# Shaping a nanobody against SdhE

The surface covered by this nanobody was a mostly helical patch of the FAD assembly factor SdhE from Alphaproteobacteria, where charged side chains lay beside aromatic and aliphatic ones. All the structures and binding outcomes described here were computed, and none was measured.

Target sequence: MTEPKSLDFRKRRAAFRAWHRGTREADLMIGGFANAYLPEWDAAALDWFEALLEEQDVDVMAWAIGTQVVPARFESPWMEKLQRLDTISRTMR

Starting nanobody (VHH, 125 residues): QVQLQESGGGLVQAGGSLRLSCAASGRTISDLAMGWFRQAPGKEREFVATISASRGYIYYTDSVKGRFTISRDNAKNTVYLQMNSLKPDDTAVYYCAASDFGDAPIVGDYLVDYWGQGTQVTVSS

Modelled complex:
């Protein structure tokens, strides 16, 4: 019998993964994105984000910056928010 | 085990200032992410401000930006929330929060490992 994981448990794990990418630049971009939006997200947004966290950071960052085309499977309103990282940068001190 | 004790709450007129303190015991806060949450009557507890451990990343909820300042004093094992330009909407019980997950700022309760007992802040119009 498998217990479903709570949304809060999934968010905690996603936050951990977002902040442990291994470089300062990736941590700030992906971790900062998680800080801005993860608290508000429902299961659908979280499904999308968990899948994004499985991808290589160089690809995720290239999609966010626009130097590489976003794959169809990651096109979403949430990807558009990631591509507007200036908002995330401004909340950091 | 970490124990958190808030102080500095009270009654203040709108436009006034308060400084909340959160004294930690049991462990040093140098490795902990620290934060403040608040709960107004009839509402869910909400994130206010946070400071991560190693890199000192700071985040605020939008409604307090420019008015509130979080800081830490590792030598005193204490975190502060300086609250300026207080509004009646800031009335709430304020809770100190800490997380063993020190690298990530505590922007949601899903990251909190230790809670304080809370201190009441009341802002009169």
């Amino acid at each position: 019998m498998t217990e479903p994981k709570s949304l809060d448990f999934r968010k905690r794990r996603a936050a951990f993964r977002a902040w442990h990418r291994g470089t300062r630049e990736a941590d700030l971009m992906i971790g900062g994105f998680a800080n801005a939006y993860l608290p508000e997200w429902d299961a659908a947004a979280l499904d999308w984000f968990e899948a994004l966290l499985e991808e290589q950071d160089v690809d995720v960052m290239a999609w966010a910056i626009g130097t590489q085309v976003v794959p169809a499977r990651f096109e979403s309103p949430w990807m558009e928010k990631l591509q507007r990282l200036d908002t995330i940068s401004r909340t950091m001190r | 085990q970490v124990q958190l004790q808030e102080s500095g709450g009270g009654l203040v007129q709108a436009g006034g200032s308060l400084r909340l303190s959160c004294a930690a015991s049991g462990r040093t806060i140098s490795d902990l992410a620290m934060g403040w949450f608040r709960q107004a009557p009839g509402k869910e507890r909400e994130f206010v401000a946070t400071i991560s451990a190693s890199r000192g990343y700071i985040y605020y909820t939008d409604s307090v930006k420019g008015r509130f300042t979080i800081s830490r004093d590792n030598a005193k094992n204490t975190v502060y929330l300086q609250m300026n330009s207080l509004k009646p909407d800031d009335t709430a019980v304020y809770y100190c929060a800490a997380s063993d997950f020190g690298d990530a700022p505590i922007v949601g309760d899903y990251l909190v490992d230790y809670w304080g007992q809370g201190t009441q802040v009341t802002v009169s119009s």

Numbering runs sequentially along each chain and follows no antibody scheme. On the target, helices supplied Asp8, Lys11, Arg12, Ala15, Phe16, Trp19, Arg24, Leu28, Asn35, Leu38 and Pro39, and a loop supplied His20. The binder met this surface with its CDR2 and CDR3 loops. Each step made one or two swaps in the baseline, the best design up to that point, and was compared with it.

## Step 1: D100R and F101L

Both swaps lay in CDR3. The binder's Asp100 had no steady contact with the target, while Phe101 rested against the target's Ala15, Phe16 and His20.

The pair was predicted to bind better and became the baseline. Leu101 packed against the target's Arg12 and Phe16, and Arg100 sat near Arg12 despite their shared positive charge. Leucine may have fitted between the arginine's aliphatic stem and the phenyl ring, but neither swap could be credited alone.

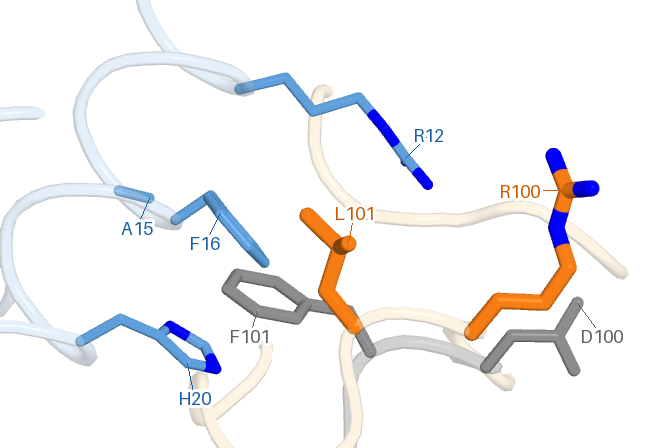
F101L and D100R near the target's Arg12, Ala15, Phe16 and His20, with old side chains gray, new ones orange and target residues blue. Only one of the repeated predictions is pictured each time, with dashes for its possible hydrogen bonds; the text goes by what most predictions agree on, which may be fewer bonds.

## Step 2: Y57S and R100A

In CDR2, Tyr57 lay against the target's Trp19 and Leu28. In CDR3, Arg100 was close to the target's Arg12.

The modelled interaction got much weaker, and the baseline stayed. Neither Ser57 nor Ala100 kept a steady contact. Removing an aromatic ring from a hydrophobic patch was a plausible cause, though the loss of arginine may have contributed.

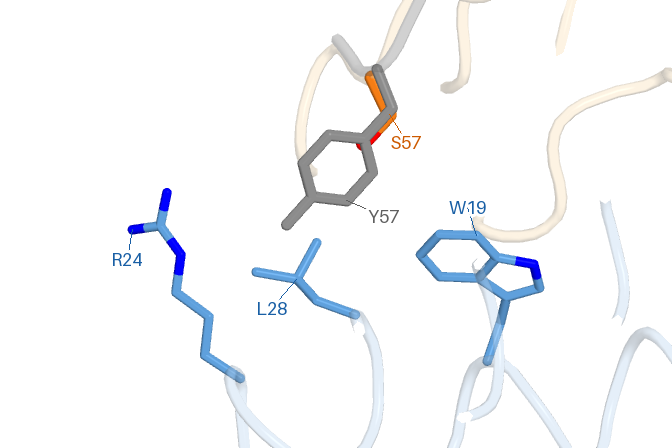
Y57S with the target's Trp19, Arg24 and Leu28.

## Step 3: R100Q and Y110H

Arg100, beside the target's Arg12, was swapped together with Tyr110. This CDR3 tyrosine packed against the target's Asp8, Lys11, Arg12, Leu38 and Pro39, and also made a backbone hydrogen bond with Arg12.

These swaps were expected to reduce affinity sharply and were dropped. The variant could not be placed reliably on the target. Histidine, smaller and more polar, may have failed to span the tyrosine's site, but its effect was not separated from that of Gln100.

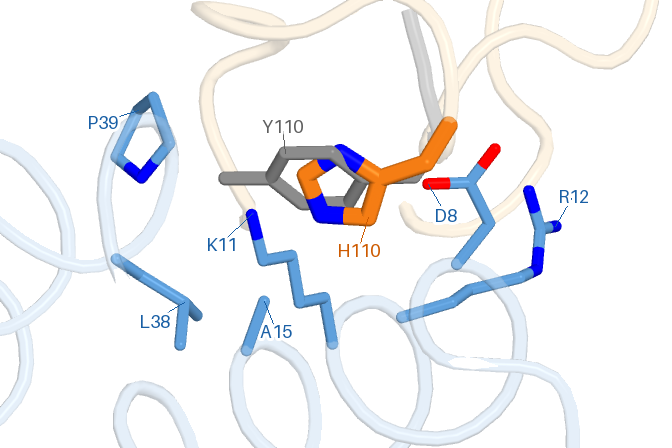
Y110H, with the variant laid onto the earlier pose, among the target's Asp8, Lys11, Arg12, Ala15, Leu38 and Pro39.

## Step 4: V112E

The binder's Val112, in CDR3, only grazed the target's Arg12.

With glutamate there, the design was predicted to bind far worse, so valine stayed. No dependable binding geometry emerged. An acid near an arginine can look attractive, but this one also fell next to the binder's own Asp113. Crowded negative charge, or the loss of a valine that supported the loop, may have been responsible.

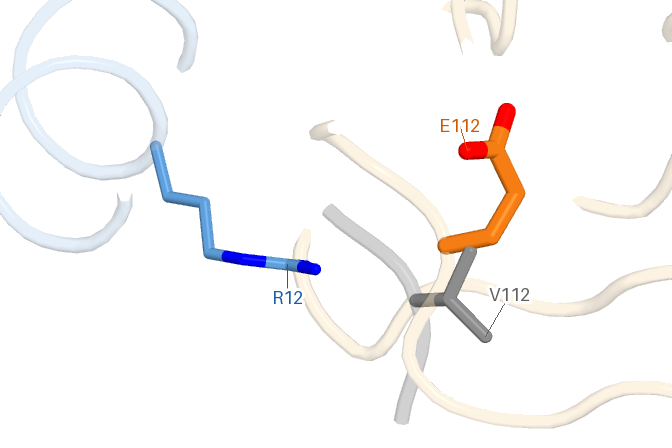
V112E beside the target's Arg12.

## Step 5: Y59T

Tyr59, in CDR2, leaned on the target's Asn35.

Threonine made the modelled interaction much weaker and was not kept. The position of the binder became uncertain, leaving no new contacts to interpret. A short, branched side chain probably lacked the reach and flat face of the ring.

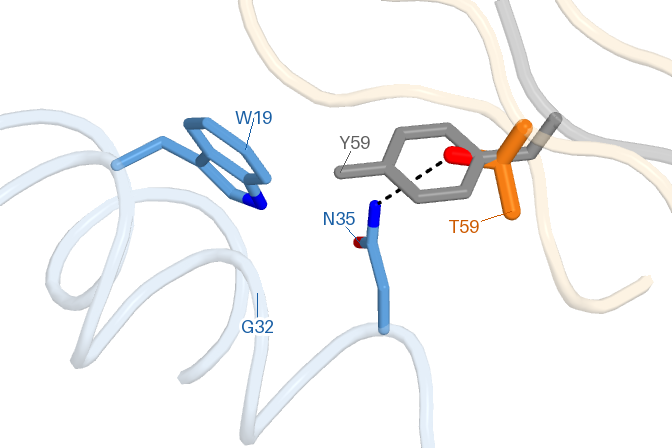
Y59T with the target's Trp19, Gly32 and Asn35.

## Step 6: Y57W and Y110K

The binder's Tyr57 covered the target's Trp19 and Leu28, while Tyr110 bridged from the target's Asp8, Lys11 and Arg12 to Leu38 and Pro39.

A large drop in affinity was predicted, and both tyrosines stayed. The complex had no trustworthy arrangement. Either the bulkier ring or the added charge could have been at fault, so this step could not judge tryptophan at position 57.

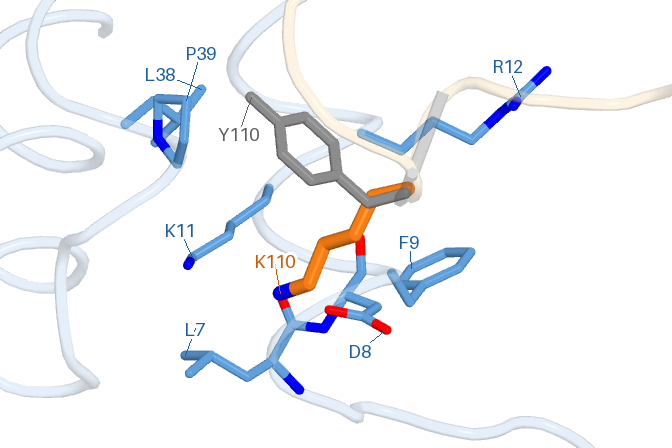
Y110K, with the variant laid onto the earlier pose, near the target's Leu7, Asp8, Phe9, Lys11, Arg12, Leu38 and Pro39.

## Step 7: R55D and L101D

Arg55, in CDR2, sat near the target's similarly charged Arg24. Leu101 packed against the target's Arg12 and Phe16.

The variant was predicted to bind much worse and was set aside. Asp55 found no steady partner, Asp101 touched only Phe16, and the binder's Tyr110 lost its packing against Arg12. Reversing the charge at position 55 thus produced no salt bridge. Placing a carboxylate against a phenyl ring was probably costly, although the two effects were entangled.

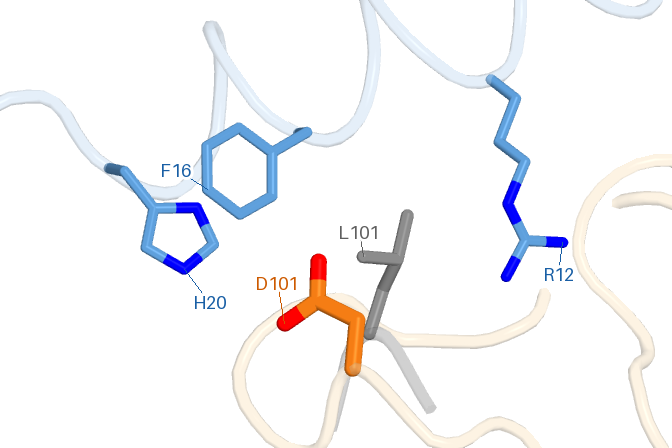
L101D with the target's Arg12, Phe16 and His20.

## Step 8: Y110K

Here lysine alone replaced Tyr110, the ring that touched the target's Asp8, Lys11, Arg12, Leu38 and Pro39.

This swap was expected to reduce affinity greatly and was discarded. Again the binder had no reliable placement, showing that Y110K was enough to produce an outcome like that of step 6. Lysine could in principle pair with Asp8, but it likely lost the ring's broad packing while bringing positive charge toward Lys11 and Arg12.

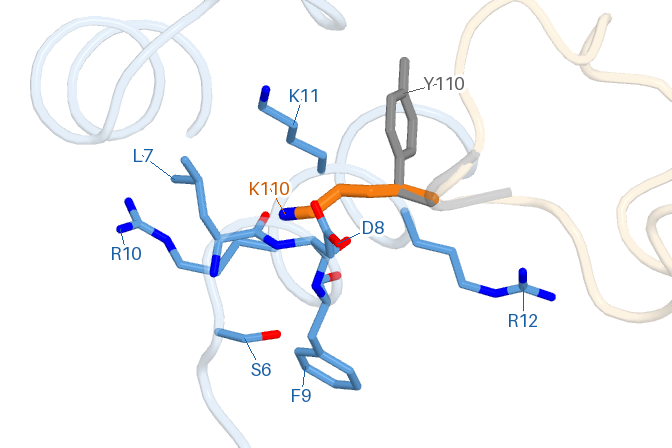
Y110K, with the variant laid onto the earlier pose, beside the target's Ser6 through Arg12.

## Step 9: R100S

The binder's Arg100, close to the target's Arg12, was changed on its own.

Serine was predicted to bind worse, and arginine remained. Ser100 just brushed Arg12, and the binder's Tyr110 lost contact with the target's Leu38 and Pro39. Charge repulsion alone would have suggested a gain. Arginine may instead have helped hold CDR3 in shape, a reading consistent with the variants that carried aspartate, alanine or glutamine there.

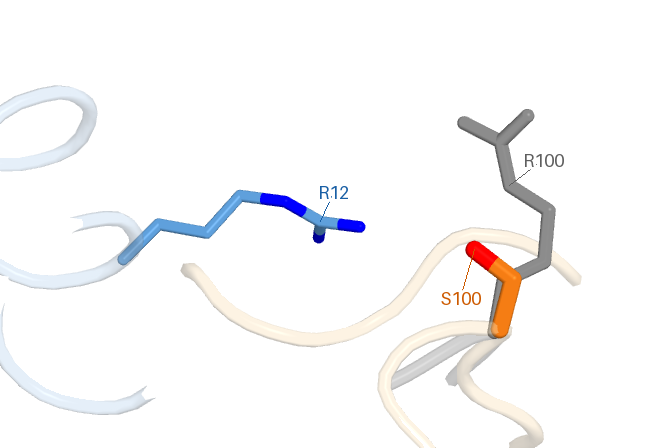
R100S beside the target's Arg12.

## Step 10: S52T and S54R

Neither of these CDR2 serines touched the target steadily.

The modelled interaction got stronger, and both swaps entered the baseline. Thr52 and Arg54 made no steady target contacts either. Elsewhere, the binder's Pro105 gained packing against the target's Asn35, while Tyr110 lost it against Leu38. A small change in loop seating was possible, but the contacts did not clearly explain the gain or assign it to either swap.

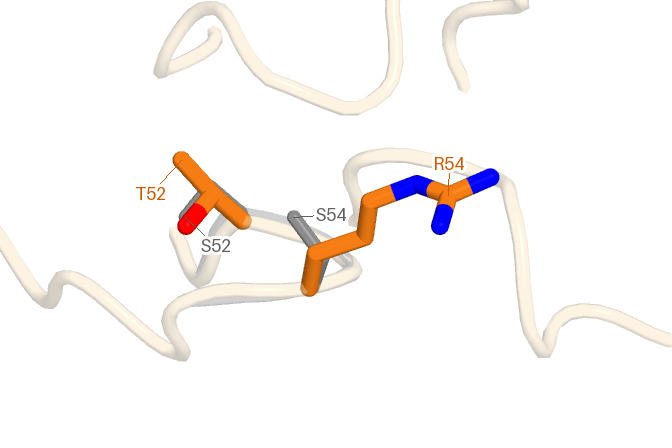
S52T and S54R, with no target residue close enough to be drawn.

## Step 11: A104V

Ala104, in CDR3, packed against the target's Trp19.

Valine was expected to enhance affinity and was carried forward. It kept the Trp19 contact and also reached the target's Ala15, which the binder's Leu111 no longer touched. The extra methyl groups probably filled the nonpolar space between Ala15 and Trp19 more snugly.

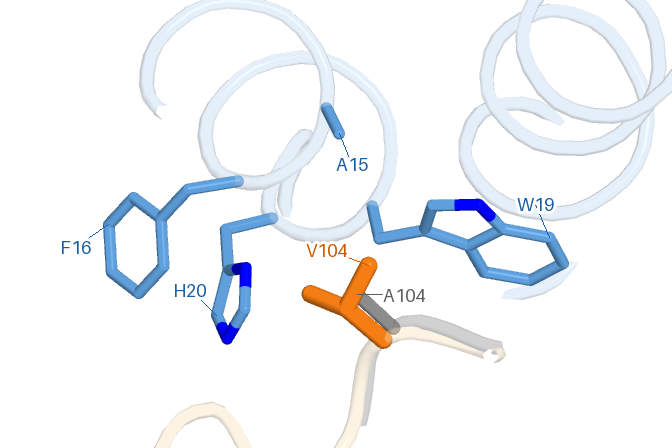
A104V with the target's Ala15, Phe16, Trp19 and His20.

## Step 12: V107L

Val107, further along CDR3, rested on the target's Asn35.

The leucine variant was predicted to bind far worse, leaving the baseline unchanged. Leu107 still touched Asn35, and the binder's Tyr57 even gained a hydrogen bond to the target's Arg24. These contacts did not explain the loss. Valine's compact shape, branched close to the backbone, may have suited the loop better.

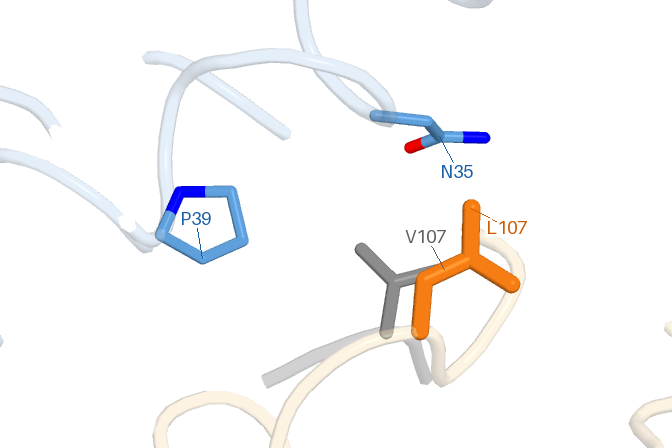
V107L with the target's Asn35 and Pro39.

## Step 13: I29F and D31T

The binder's Ile29 and Asp31 lay in CDR1, without steady target contacts.

Predicted binding was essentially unchanged, and the swaps were not adopted. The new side chains also stayed off the target, which probably accounted for the tolerance. The hydrogen bond from the binder's Tyr57 to the target's Arg24 appeared again, with no evident benefit.

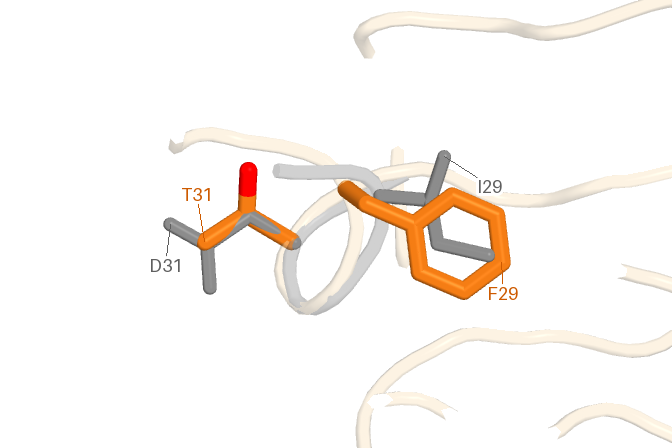
I29F and D31T, with no target residue near enough to be shown.

## Step 14: M34I and G108A

Neither Met34 in CDR1 nor Gly108 in CDR3 had a lasting contact with the target.

The modelled interaction stayed about as strong, so the baseline stood. Ile34 remained out of contact, while Ala108 reached the target's Pro39. That small added contact was apparently worth little, unless the other swap offset it.

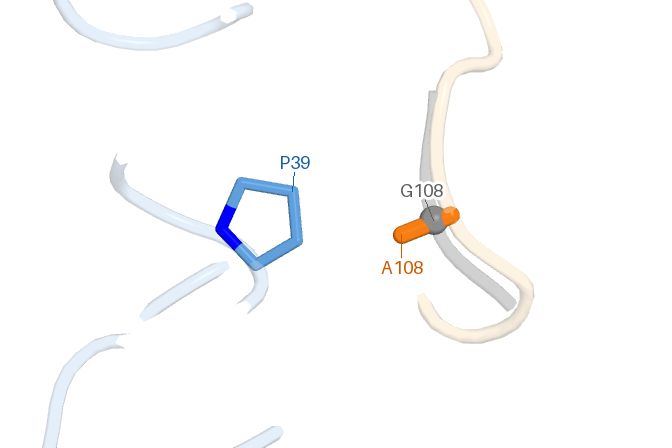
G108A beside the target's Pro39.

## Step 15: D31T and D109S

The binder's Asp31 had no steady target partner, while Asp109, in CDR3, sat near the target's Asp8, another negative charge.

Expected affinity hardly moved, and neither swap was retained. Thr31 and Ser109 made no steady contacts. The repulsion that was removed may have been mild, as it often is between charges exposed to water.

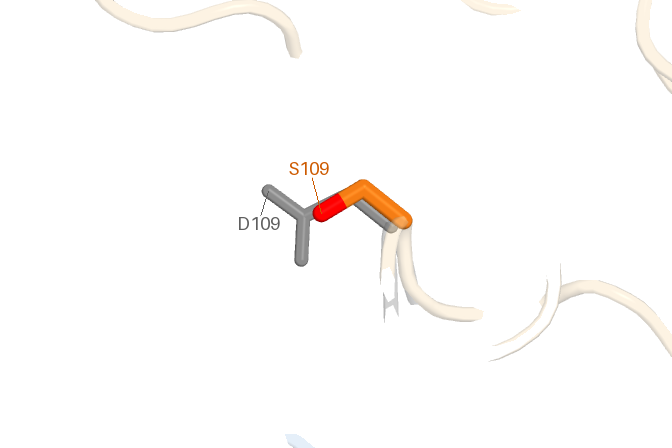
D109S, with no target residue close enough to appear.

## Step 16: Y110W

In this baseline, Tyr110 packed against the target's Asp8, Lys11, Arg12 and Pro39 and kept its backbone hydrogen bond with Arg12.

Tryptophan made the modelled interaction much weaker and was rejected. The binder shifted, and Trp110 lay against only Leu38 and Pro39. The binder's Arg55 left the target's Arg24 for a salt bridge with Asp27, Tyr59 took over the target's Leu28 from Tyr57, and Asp103 hydrogen-bonded to the target's His20. Leu101 lost the target's Phe16.

The larger ring probably could not fit the original site, and the new contacts did not compensate. Together with the histidine and lysine variants, this suggested a need for tyrosine's particular size and shape.

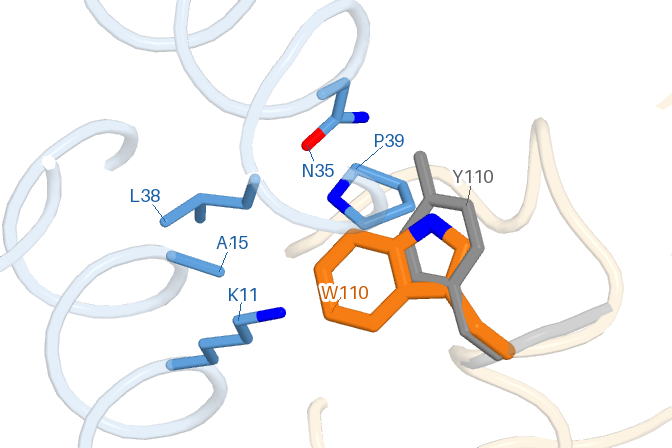
Y110W, with the old binder laid onto the new pose, near the target's Lys11, Ala15, Asn35, Leu38 and Pro39.

## Step 17: D31T and V104A

The binder's Asp31 was off the interface, whereas Val104 packed against the target's Ala15 and Trp19.

This pair was expected to reduce affinity, and the baseline was kept. Thr31 made no steady contact, and Ala104 touched only Trp19, although the binder's Leu111 regained Ala15 and Val107 reached the target's Pro39. Because this reversed step 11, and D31T had appeared in two neutral variants, the smaller side chain at position 104 was the likely cause.

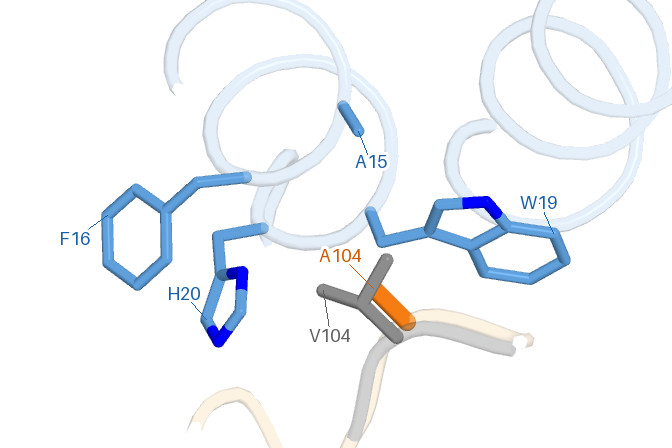
V104A with the target's Ala15, Phe16, Trp19 and His20.

## The final design

The best design overall came from step 11 and carried S52T, S54R, D100R, F101L and A104V. It was predicted to bind far better than the starting nanobody, and its interface was modelled with confidence.

Final sequence: QVQLQESGGGLVQAGGSLRLSCAASGRTISDLAMGWFRQAPGKEREFVATITARRGYIYYTDSVKGRFTISRDNAKNTVYLQMNSLKPDDTAVYYCAASRLGDVPIVGDYLVDYWGQGTQVTVSS

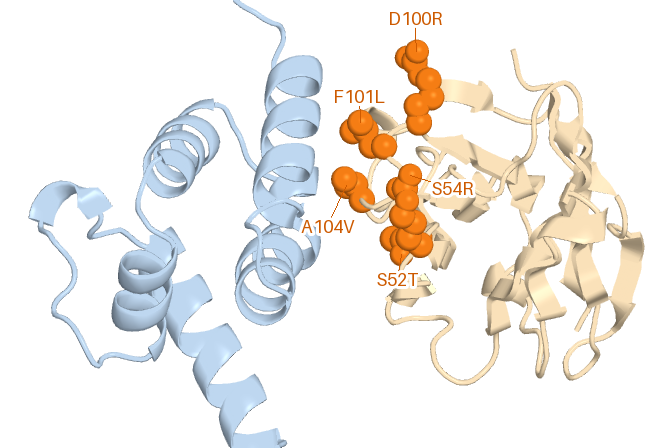
The whole final complex, with the target pale blue, the binder pale orange and the side chains that differ from the start as orange spheres.

## What this target wants from a binder

The predictions favored close packing along the target's Arg12, Ala15, Phe16 and Trp19. In CDR3, that meant tyrosine at position 110, leucine at 101 and valine at 104, with Pro105 against the target's Trp19 and Asn35 and a compact valine at 107. The target's Arg12 was the hub, held by backbone hydrogen bonds with the binder's Tyr110 and Leu111 and a salt bridge with Asp113. In CDR2, the favored designs kept tyrosines at 57, over the target's Trp19 and Leu28, and at 59, which finally also lay against Trp19. Arg100, Val112 and the Thr52 and Arg54 pair were favored for reasons less visible in the contacts.

The predictions disfavored replacing Tyr110, shrinking the CDR2 rings or Val104, lengthening Val107, and placing acids at 112 or at 55 and 101 together, though the evidence for positions 55, 57 and 101 came only from paired swaps. The CDR1 changes made little difference, and removing like-charge neighbors brought no predicted gain. Overall, the models favored side chains that fitted this surface over those that merely matched its charges.